# Substitutions at a nanobody interface with a BsuPI domain protein

The nanobody was modelled on a surface made mostly of β-strands in an intracellular proteinase inhibitor BsuPI domain-containing protein from Bacillaceae. This surface presented hydrophobic side chains, charged groups and exposed backbone to the binder's three complementarity-determining regions (CDRs). All structures and binding changes described here were computed predictions, and none was measured.

Target sequence: MFKYAMIGTMVLLTLSGCGEENSLMNTNNESSEQVSGSSGIVAGSLEPTLTLSATENDTATFLYRIQNQTEQVQTIHFPSSQTYDYTLFNDEGEALKTYSANKSFVKEEENVELKQAEVLEYTIMIEDLKPGSYTLDMWLATEEQFKQTVNFSIE

Starting nanobody sequence: ELQLVESGGGLVQAGGSLTVSCAASGFTISLFAMGWSRQAPGKERELVAGILIDGITHYADTVKGRFTISRDNAKNTLYLQMNSLKPEDTAMYYCARAQPFVPGSTSAFDYWGQGTQVTVSG

The predicted pose of the binder on its target:
Amino acid sequence: MFKYAMIGTMVLLTLSGCGEENSLMNTNNESSEQVSGSSGIVAGSLEPTLTLSATENDTATFLYRIQNQTEQVQTIHFPSSQTYDYTLFNDEGEALKTYSANKSFVKEEENVELKQAEVLEYTIMIEDLKPGSYTLDMWLATEEQFKQTVNFSIE
Amino acid sequence: ELQLVESGGGLVQAGGSLTVSCAASGFTISLFAMGWSRQAPGKERELVAGILIDGITHYADTVKGRFTISRDNAKNTLYLQMNSLKPEDTAMYYCARAQPFVPGSTSAFDYWGQGTQVTVSG
């Protein structure tokens, strides 16, 4: 039986990222939303999730998914070759690793279309982890970031 | 080291069937979306089929109903069963890992095999 970390797999509901109640498409107007005038994507139209899929030795593997919950095609705009980023924190709140920190990206725009129920799906592996408790913050490198946070432990 | 090794290609008559397989090593295929693409002479690579981590599958319209993607996680192997083959299916078939999987596109495949040739005559 593989060691799947079931602890803390509760994905924090990330209502905090989406235009904050915010502003919404298509009809406009989700008045309960906060200002979000820079995004063309309505809060709740794309659902992000981030979960711990596996731990094995000193490596944690995560699944980050963005799913179109609507009947209309939704478009995600990437302004560069960077499509996501993450920061890993220890239990003292110290940032241990940021995905983009030592990487170069080209300024080449890209759009991804998702039809009804289609999903962008990323697998993220973070290696060389010592035993302890951690928090992973992960987001798309887009104007609306779809930020998700997961807490997990390495035994 | 990550490797994807395709096999099972060959010459087949139109209307026939063939299964190609892809053995993966260096990573666990059940933790990633996986796909098959193909490239015919003089054409760009195109997505043929994909399978997401939760088992949901996606197919190009040109092969839907004739091809089936599957995987055996215990053998770390991806399969493409191809039925009712047509001369237009002649191509080099590539197994690939997606990061992310983008429906209808091969642009985000980050590891590829060397390919296996499928030739449909008739």

Residues were numbered sequentially along each chain, without an antibody numbering scheme. In the starting design, all three CDRs met the target strand running from Glu118 to Met125. Binder Leu31 and Phe32 of CDR1 lay at the Thr123 end. In CDR2, Leu52 and Ile53 rested against target Glu121, and Asp54 formed a salt bridge with target Arg65. Gln99, Pro100 and Pro103 of CDR3 followed the strand back toward target Glu118 and Leu114.

## CDR3 and the margins of the site

Against the starting design, the Q99K variant lost heavily on predicted affinity. Binder Gln99 in CDR3 had lain against target Tyr122 and Thr123 and hydrogen-bonded to the Thr123 backbone. With lysine there, the binder could not be placed reliably. Exchanging a neutral amide for a longer, charged side chain may have been costly so close to the strand, although no dependable structure was available to show this.

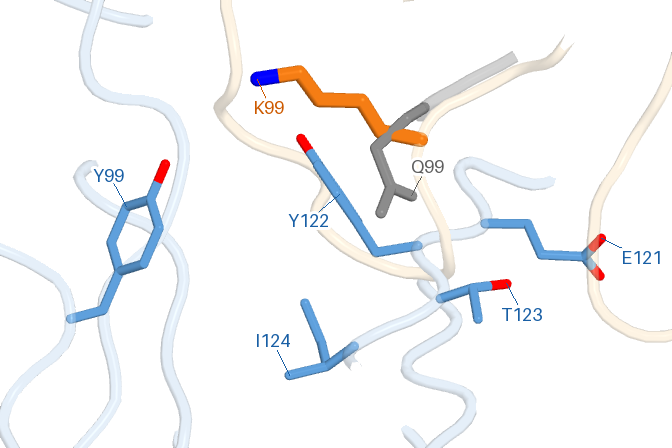
Close-up of Q99K laid onto the earlier design's pose, with the old side chain in gray, the new one in orange, and target residues including Glu121, Tyr122, Thr123 and Ile124 in blue. Dashes in these pictures mark polar contacts in a single prediction; a bond that most other predictions lack is treated as absent in the text.

For H58K, in CDR2, the computed consequence was a large drop in binding. Binder His58 had only grazed target Glu118, yet the lysine variant yielded no trustworthy arrangement of the complex. A positive charge near a glutamate might have seemed favorable, and so marginal a contact did not explain the loss. The starting design was retained.

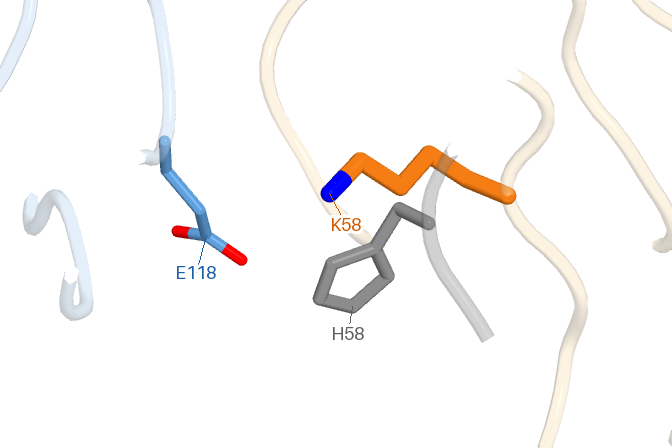
Close-up of H58K with target Glu118.

The P100R variant was predicted to bind the target far more strongly than the best design so far. Binder Pro100 in CDR3 had contacted target Leu120, Glu121 and Tyr122. Arginine kept the packing against Leu120 and Tyr122, reached Thr83, hydrogen-bonded to Tyr122 and formed a salt bridge with Glu110. The pose shifted as well: binder Gln99 gained a hydrogen bond to target Tyr84 and a backbone pairing with Thr123, and binder Val102 settled against target Val112. Arginine probably suited the position because its aliphatic stem could cover nonpolar surface while its charged tip reached the carboxylate. P100R was carried forward.

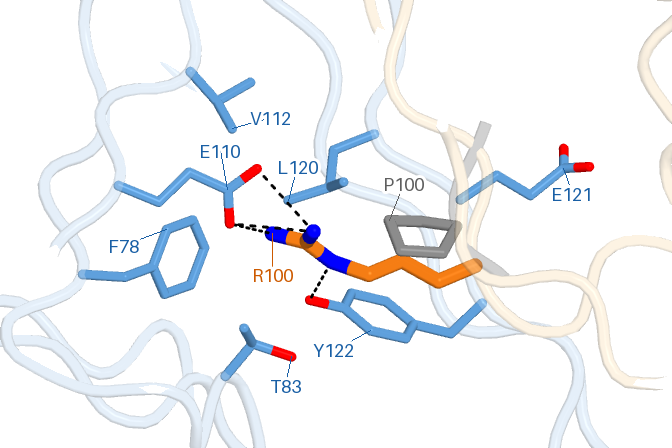
Close-up of P100R with target residues including Thr83, Glu110, Leu120 and Tyr122.

After R97F, the binder was expected to bind much more loosely. Binder Arg97, at the base of CDR3, had made only glancing contact with target Met125. Phenylalanine made no persistent contact, and the binder moved on the target. Direct interactions accounted for little of the result, so the arginine may have helped to support the shape of the loop.

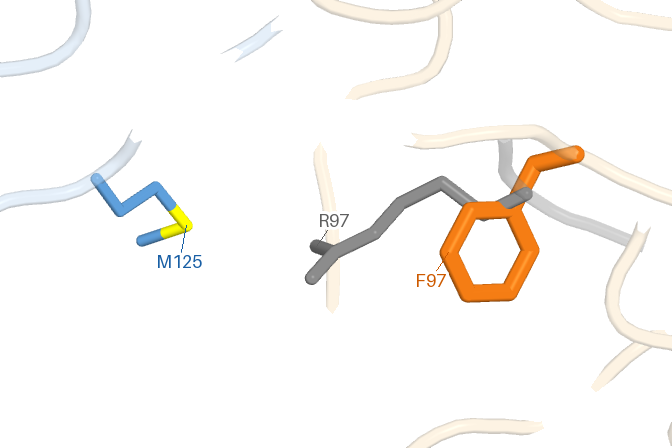
Close-up of R97F with target Met125.

Against the best design so far, the R100N variant lost by a wide margin on predicted affinity. Asparagine still touched target Tyr122 and hydrogen-bonded to the Thr123 backbone, but it lacked arginine's salt bridge to Glu110, hydrogen bond to Tyr122 and packing against Thr83 and Leu120. In the shifted pose, binder Leu31 and Phe32 lost their hold on target Thr123. New contacts, including a salt bridge from binder Asp61 to target Lys115, did not compensate. A short, neutral side chain apparently could not span this part of the site.

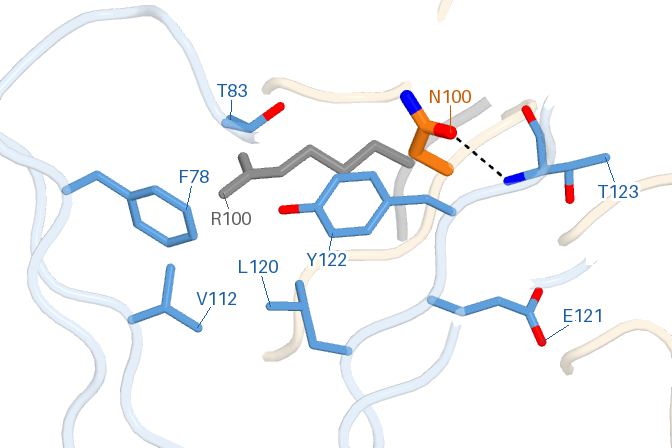
Close-up of R100N with target residues including Thr83, Leu120, Tyr122 and Thr123.

## CDR2 at target Glu121 and the flank of CDR1

When I53T and I56S were made together in CDR2, predicted binding improved. Binder Ile53 had rested against target Leu63 and Glu121, with a hydrogen bond from its backbone to Glu121. Threonine preserved these interactions and added a side-chain hydrogen bond to Glu121, consistent with a β-branched residue that also carries a hydroxyl. Neither isoleucine nor serine at binder position 56 engaged the target consistently. The new hydrogen bond was a plausible source of the gain, but the substitutions were not tested separately. Both were carried forward with P100R.

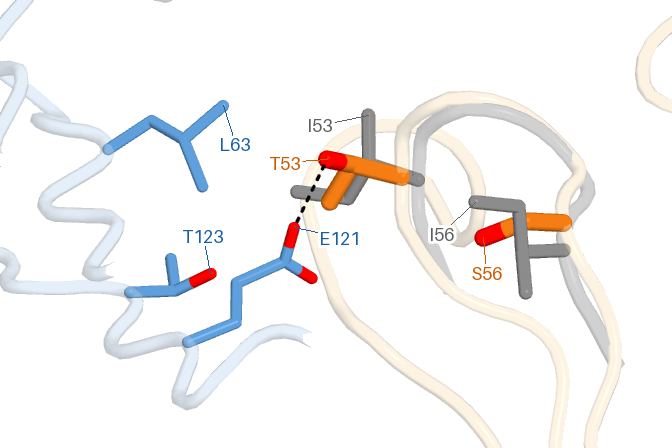
Close-up of I53T and I56S with target Leu63, Glu121 and Thr123.

The design combining L52G and R97L appeared, in the predictions, to bind far less strongly than the best design so far. Binder Leu52 had covered target Val119 and Glu121, whereas glycine scarcely reached Glu121. Binder Thr53 also parted from target Leu63, and binder Leu31 from target Ala54. Position 97 had no stable contact before or after. Removing the leucine side chain may have left a gap and loosened CDR2, but an effect of replacing Arg97 could not be excluded.

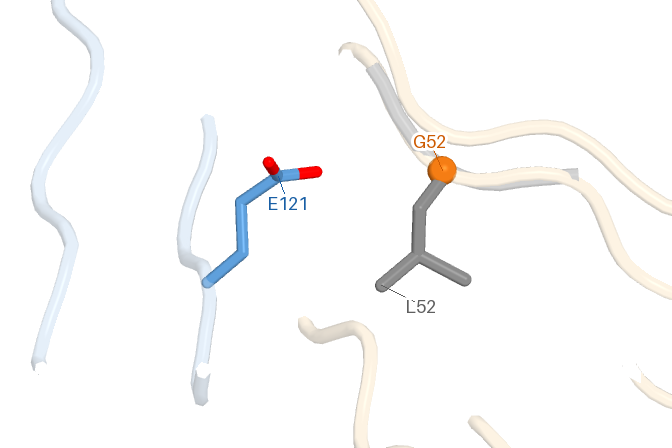
Close-up of L52G with target Glu121, the old binder laid onto the new pose.

After T28S, the binder was expected to bind about as before. Neither residue at this CDR1 position made lasting contact with the target, and the substitution removed only a methyl group while keeping the hydroxyl. It was not carried forward.

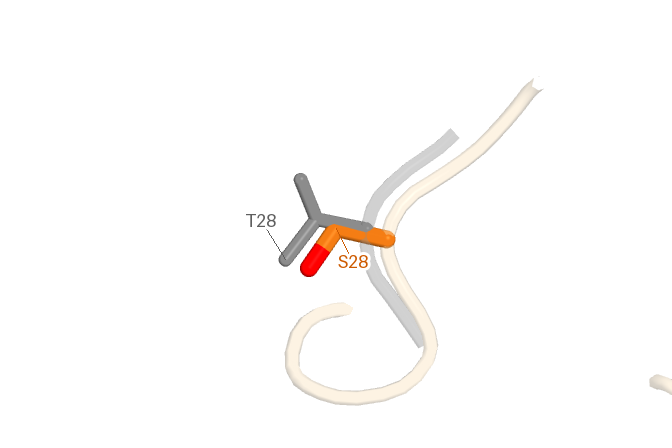
Close-up of T28S, with no target residue near enough to be drawn.

## The loops facing target Glu110, Arg65 and Met125

Against the best design so far, the variant with F32W and V102D roughly tied on predicted affinity. In CDR1, Trp32 lay against target Thr123 and Met125 as phenylalanine had. In CDR3, Asp102 kept valine's contact with target Val112 but brought a negative charge close to Glu110. Binder Arg100 lost its packing against target Thr83 and its hydrogen bond to Tyr122. Meanwhile, binder Thr106 gained a hydrogen bond to target Glu110, and binder His58 came to rest on target Glu118. These gains and losses may have cancelled, and neither substitution was kept.

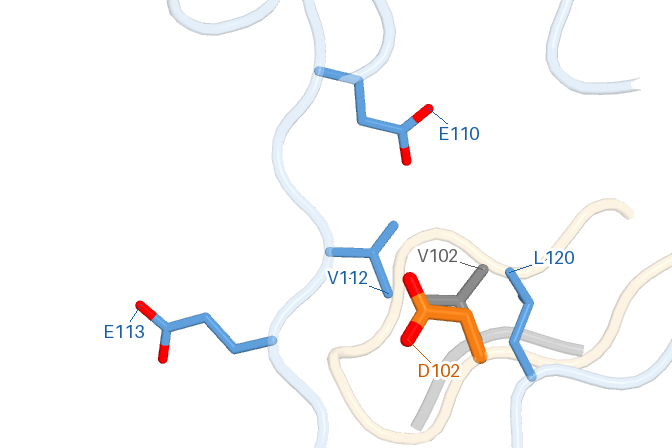
Close-up of V102D with target Glu110, Val112, Glu113 and Leu120.

For R100Y, computed binding worsened greatly. Tyrosine still met target Leu120 and Tyr122, but it offered Glu110 a hydrogen bond in place of arginine's salt bridge. The pose changed, breaking the backbone pairing of binder Gln99 with target Thr123 and separating binder Leu52 from target Val119. Binder framework residue Leu47 picked up contacts with Leu13 and Leu15 near the target's N terminus. Together with R100N, this suggested that packing and neutral hydrogen bonds could not replace arginine's combination of charge and reach.

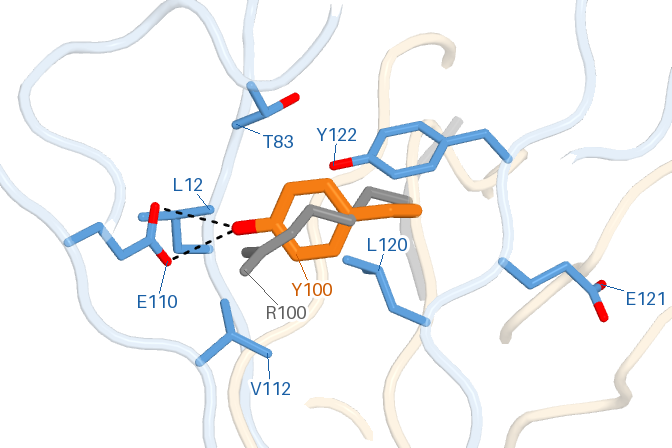
Close-up of R100Y, the old binder laid onto the new pose, with target residues including Thr83, Glu110, Leu120 and Tyr122.

The design pairing D54E with R100Y was predicted to bind far less strongly than the best design so far. In CDR2, Glu54 maintained aspartate's salt bridge to target Arg65, although the longer side chain placed its charge near target Glu121. Binder Tyr100 retained only the packing against target Tyr122. The pose again shifted, and binder Leu52 and Pro103 lost contact with target Val119 and Leu114, respectively. Because R100Y alone had produced a large loss, the contribution of D54E remained uncertain.

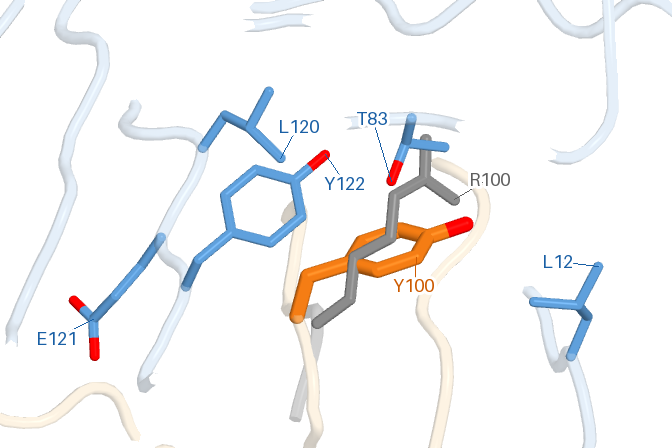
Close-up of R100Y, the old binder laid onto the new pose, with target Leu12, Thr83, Leu120, Glu121 and Tyr122.

After F32T, the binder was expected to bind more loosely. The ring of binder Phe32 had spanned target Thr123 and Met125. Threonine stayed against Thr123 and hydrogen-bonded to it, but no longer reached Met125. Broad nonpolar coverage therefore seemed more useful here than an added polar interaction, in keeping with the tied design that contained Trp32. Phenylalanine was retained.

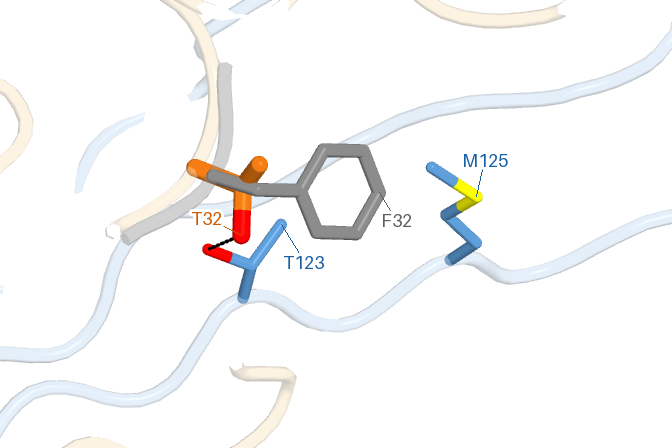
Close-up of F32T with target Thr123 and Met125.

## Positions along and beside the central target strand

Against the best design so far, the variant with L52Y and Q99S was about level on predicted affinity. Binder Tyr52 kept leucine's contacts with target Val119 and Glu121 and added a hydrogen bond to the Val119 backbone. Binder Ser99 lost glutamine's hydrogen bond to target Tyr84 but preserved the pairing with Thr123, which used only main-chain atoms. The substitutions may each have been neutral or may have offset one another. Neither was adopted.

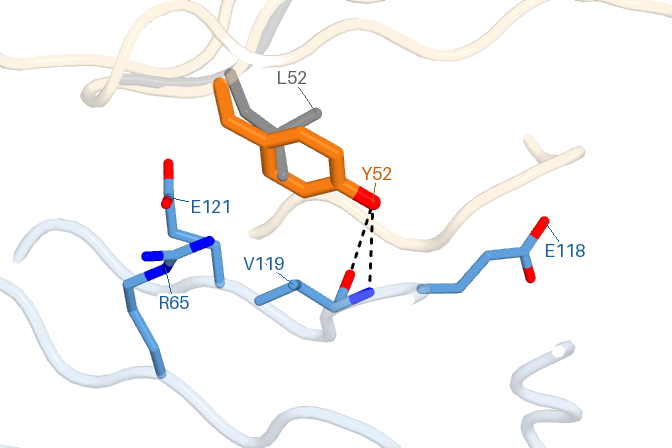
Close-up of L52Y with target Arg65, Glu118, Val119 and Glu121.

With A108G, in CDR3, modelled binding improved. Neither alanine nor glycine made sustained contact with the target, so the contacts offered no explanation. Glycine permits backbone angles that are unfavorable for alanine and may have eased the loop into its bound shape. A108G was carried forward.

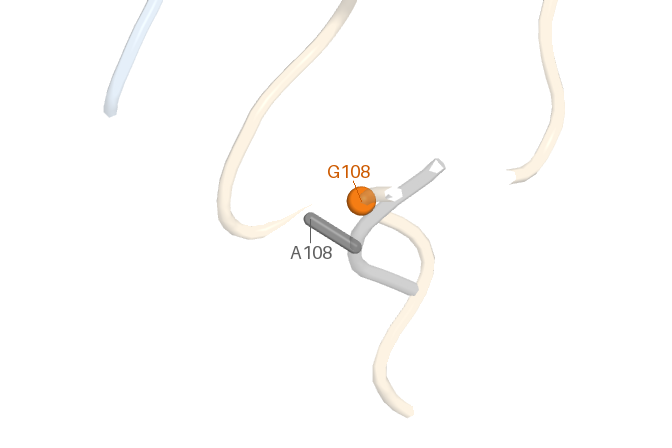
Close-up of A108G, with no target residue near enough to be drawn.

The F101W variant was predicted to bind about as strongly as the best design so far. Binder Phe101 in CDR3 had formed a backbone-to-backbone hydrogen bond with target Glu121. Tryptophan kept that bond and also leaned against Glu121, without evident benefit. The main chain probably mattered more than ring size here, and Phe101 stayed.

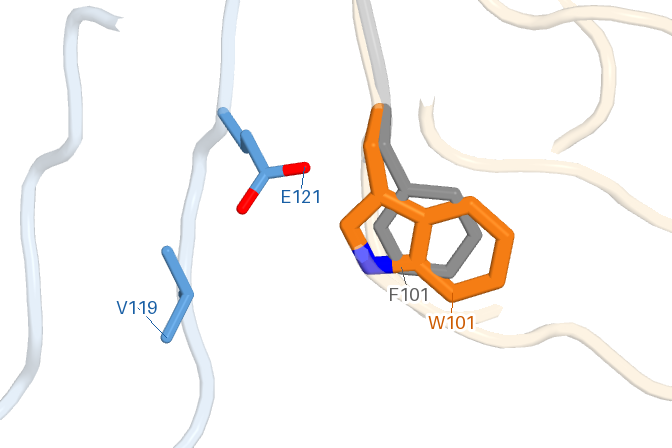
Close-up of F101W with target Val119 and Glu121.

After L31Y, expected binding was essentially unchanged. Binder Leu31 in CDR1 had lain against target Ser53, Ala54 and Thr61, with a hydrogen bond from its backbone to Thr123. Tyrosine gave up the Thr61 contact but preserved the rest, suggesting that this patch could accommodate either bulky side chain. Leu31 was kept.

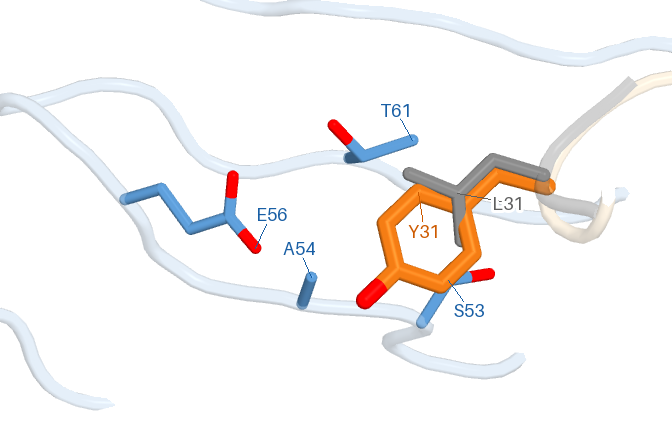
Close-up of L31Y with target Ser53, Ala54, Glu56 and Thr61.

## The interface as a whole

The best design overall carried I53T, I56S, P100R and A108G. It ranked far above the starting design in predicted binding, and its interface was modelled with confidence.

Final nanobody sequence: ELQLVESGGGLVQAGGSLTVSCAASGFTISLFAMGWSRQAPGKERELVAGILTDGSTHYADTVKGRFTISRDNAKNTLYLQMNSLKPEDTAMYYCARAQRFVPGSTSGFDYWGQGTQVTVSG

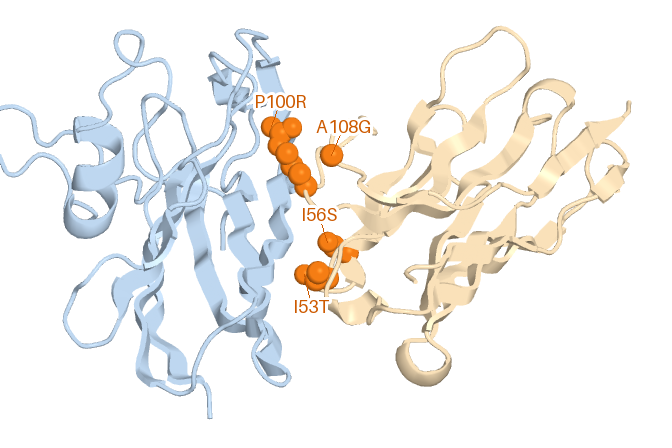
The whole final complex, with the target in pale blue, the binder in pale orange and the side chains that differ from the start as orange spheres.

The predictions favored a binder that paired its CDR3 backbone, at positions 99 and 101, with target Thr123 and Glu121. The clearest side-chain preference was for arginine at binder position 100, long enough to cover target Leu120 and Tyr122 and positively charged to meet Glu110. In CDR2, the favored arrangement was a bulky residue at 52 over target Val119, threonine at 53 beside target Glu121 (tested only with Ser56), and aspartate at 54 facing target Arg65. In CDR1, it was a large side chain at 31 and an aromatic ring at 32 reaching target Met125. Glycine was preferred to alanine at binder position 108, away from direct contact.

The predictions disfavored proline, asparagine or tyrosine at binder position 100, lysine at 58 or 99, and threonine at 32. Both designs that replaced binder Arg97 fared poorly, although one also removed the Leu52 side chain. Designs with larger aromatic residues at 31, 32, 52 or 101 only tied, so added bulk at those positions brought no evident gain in predicted binding.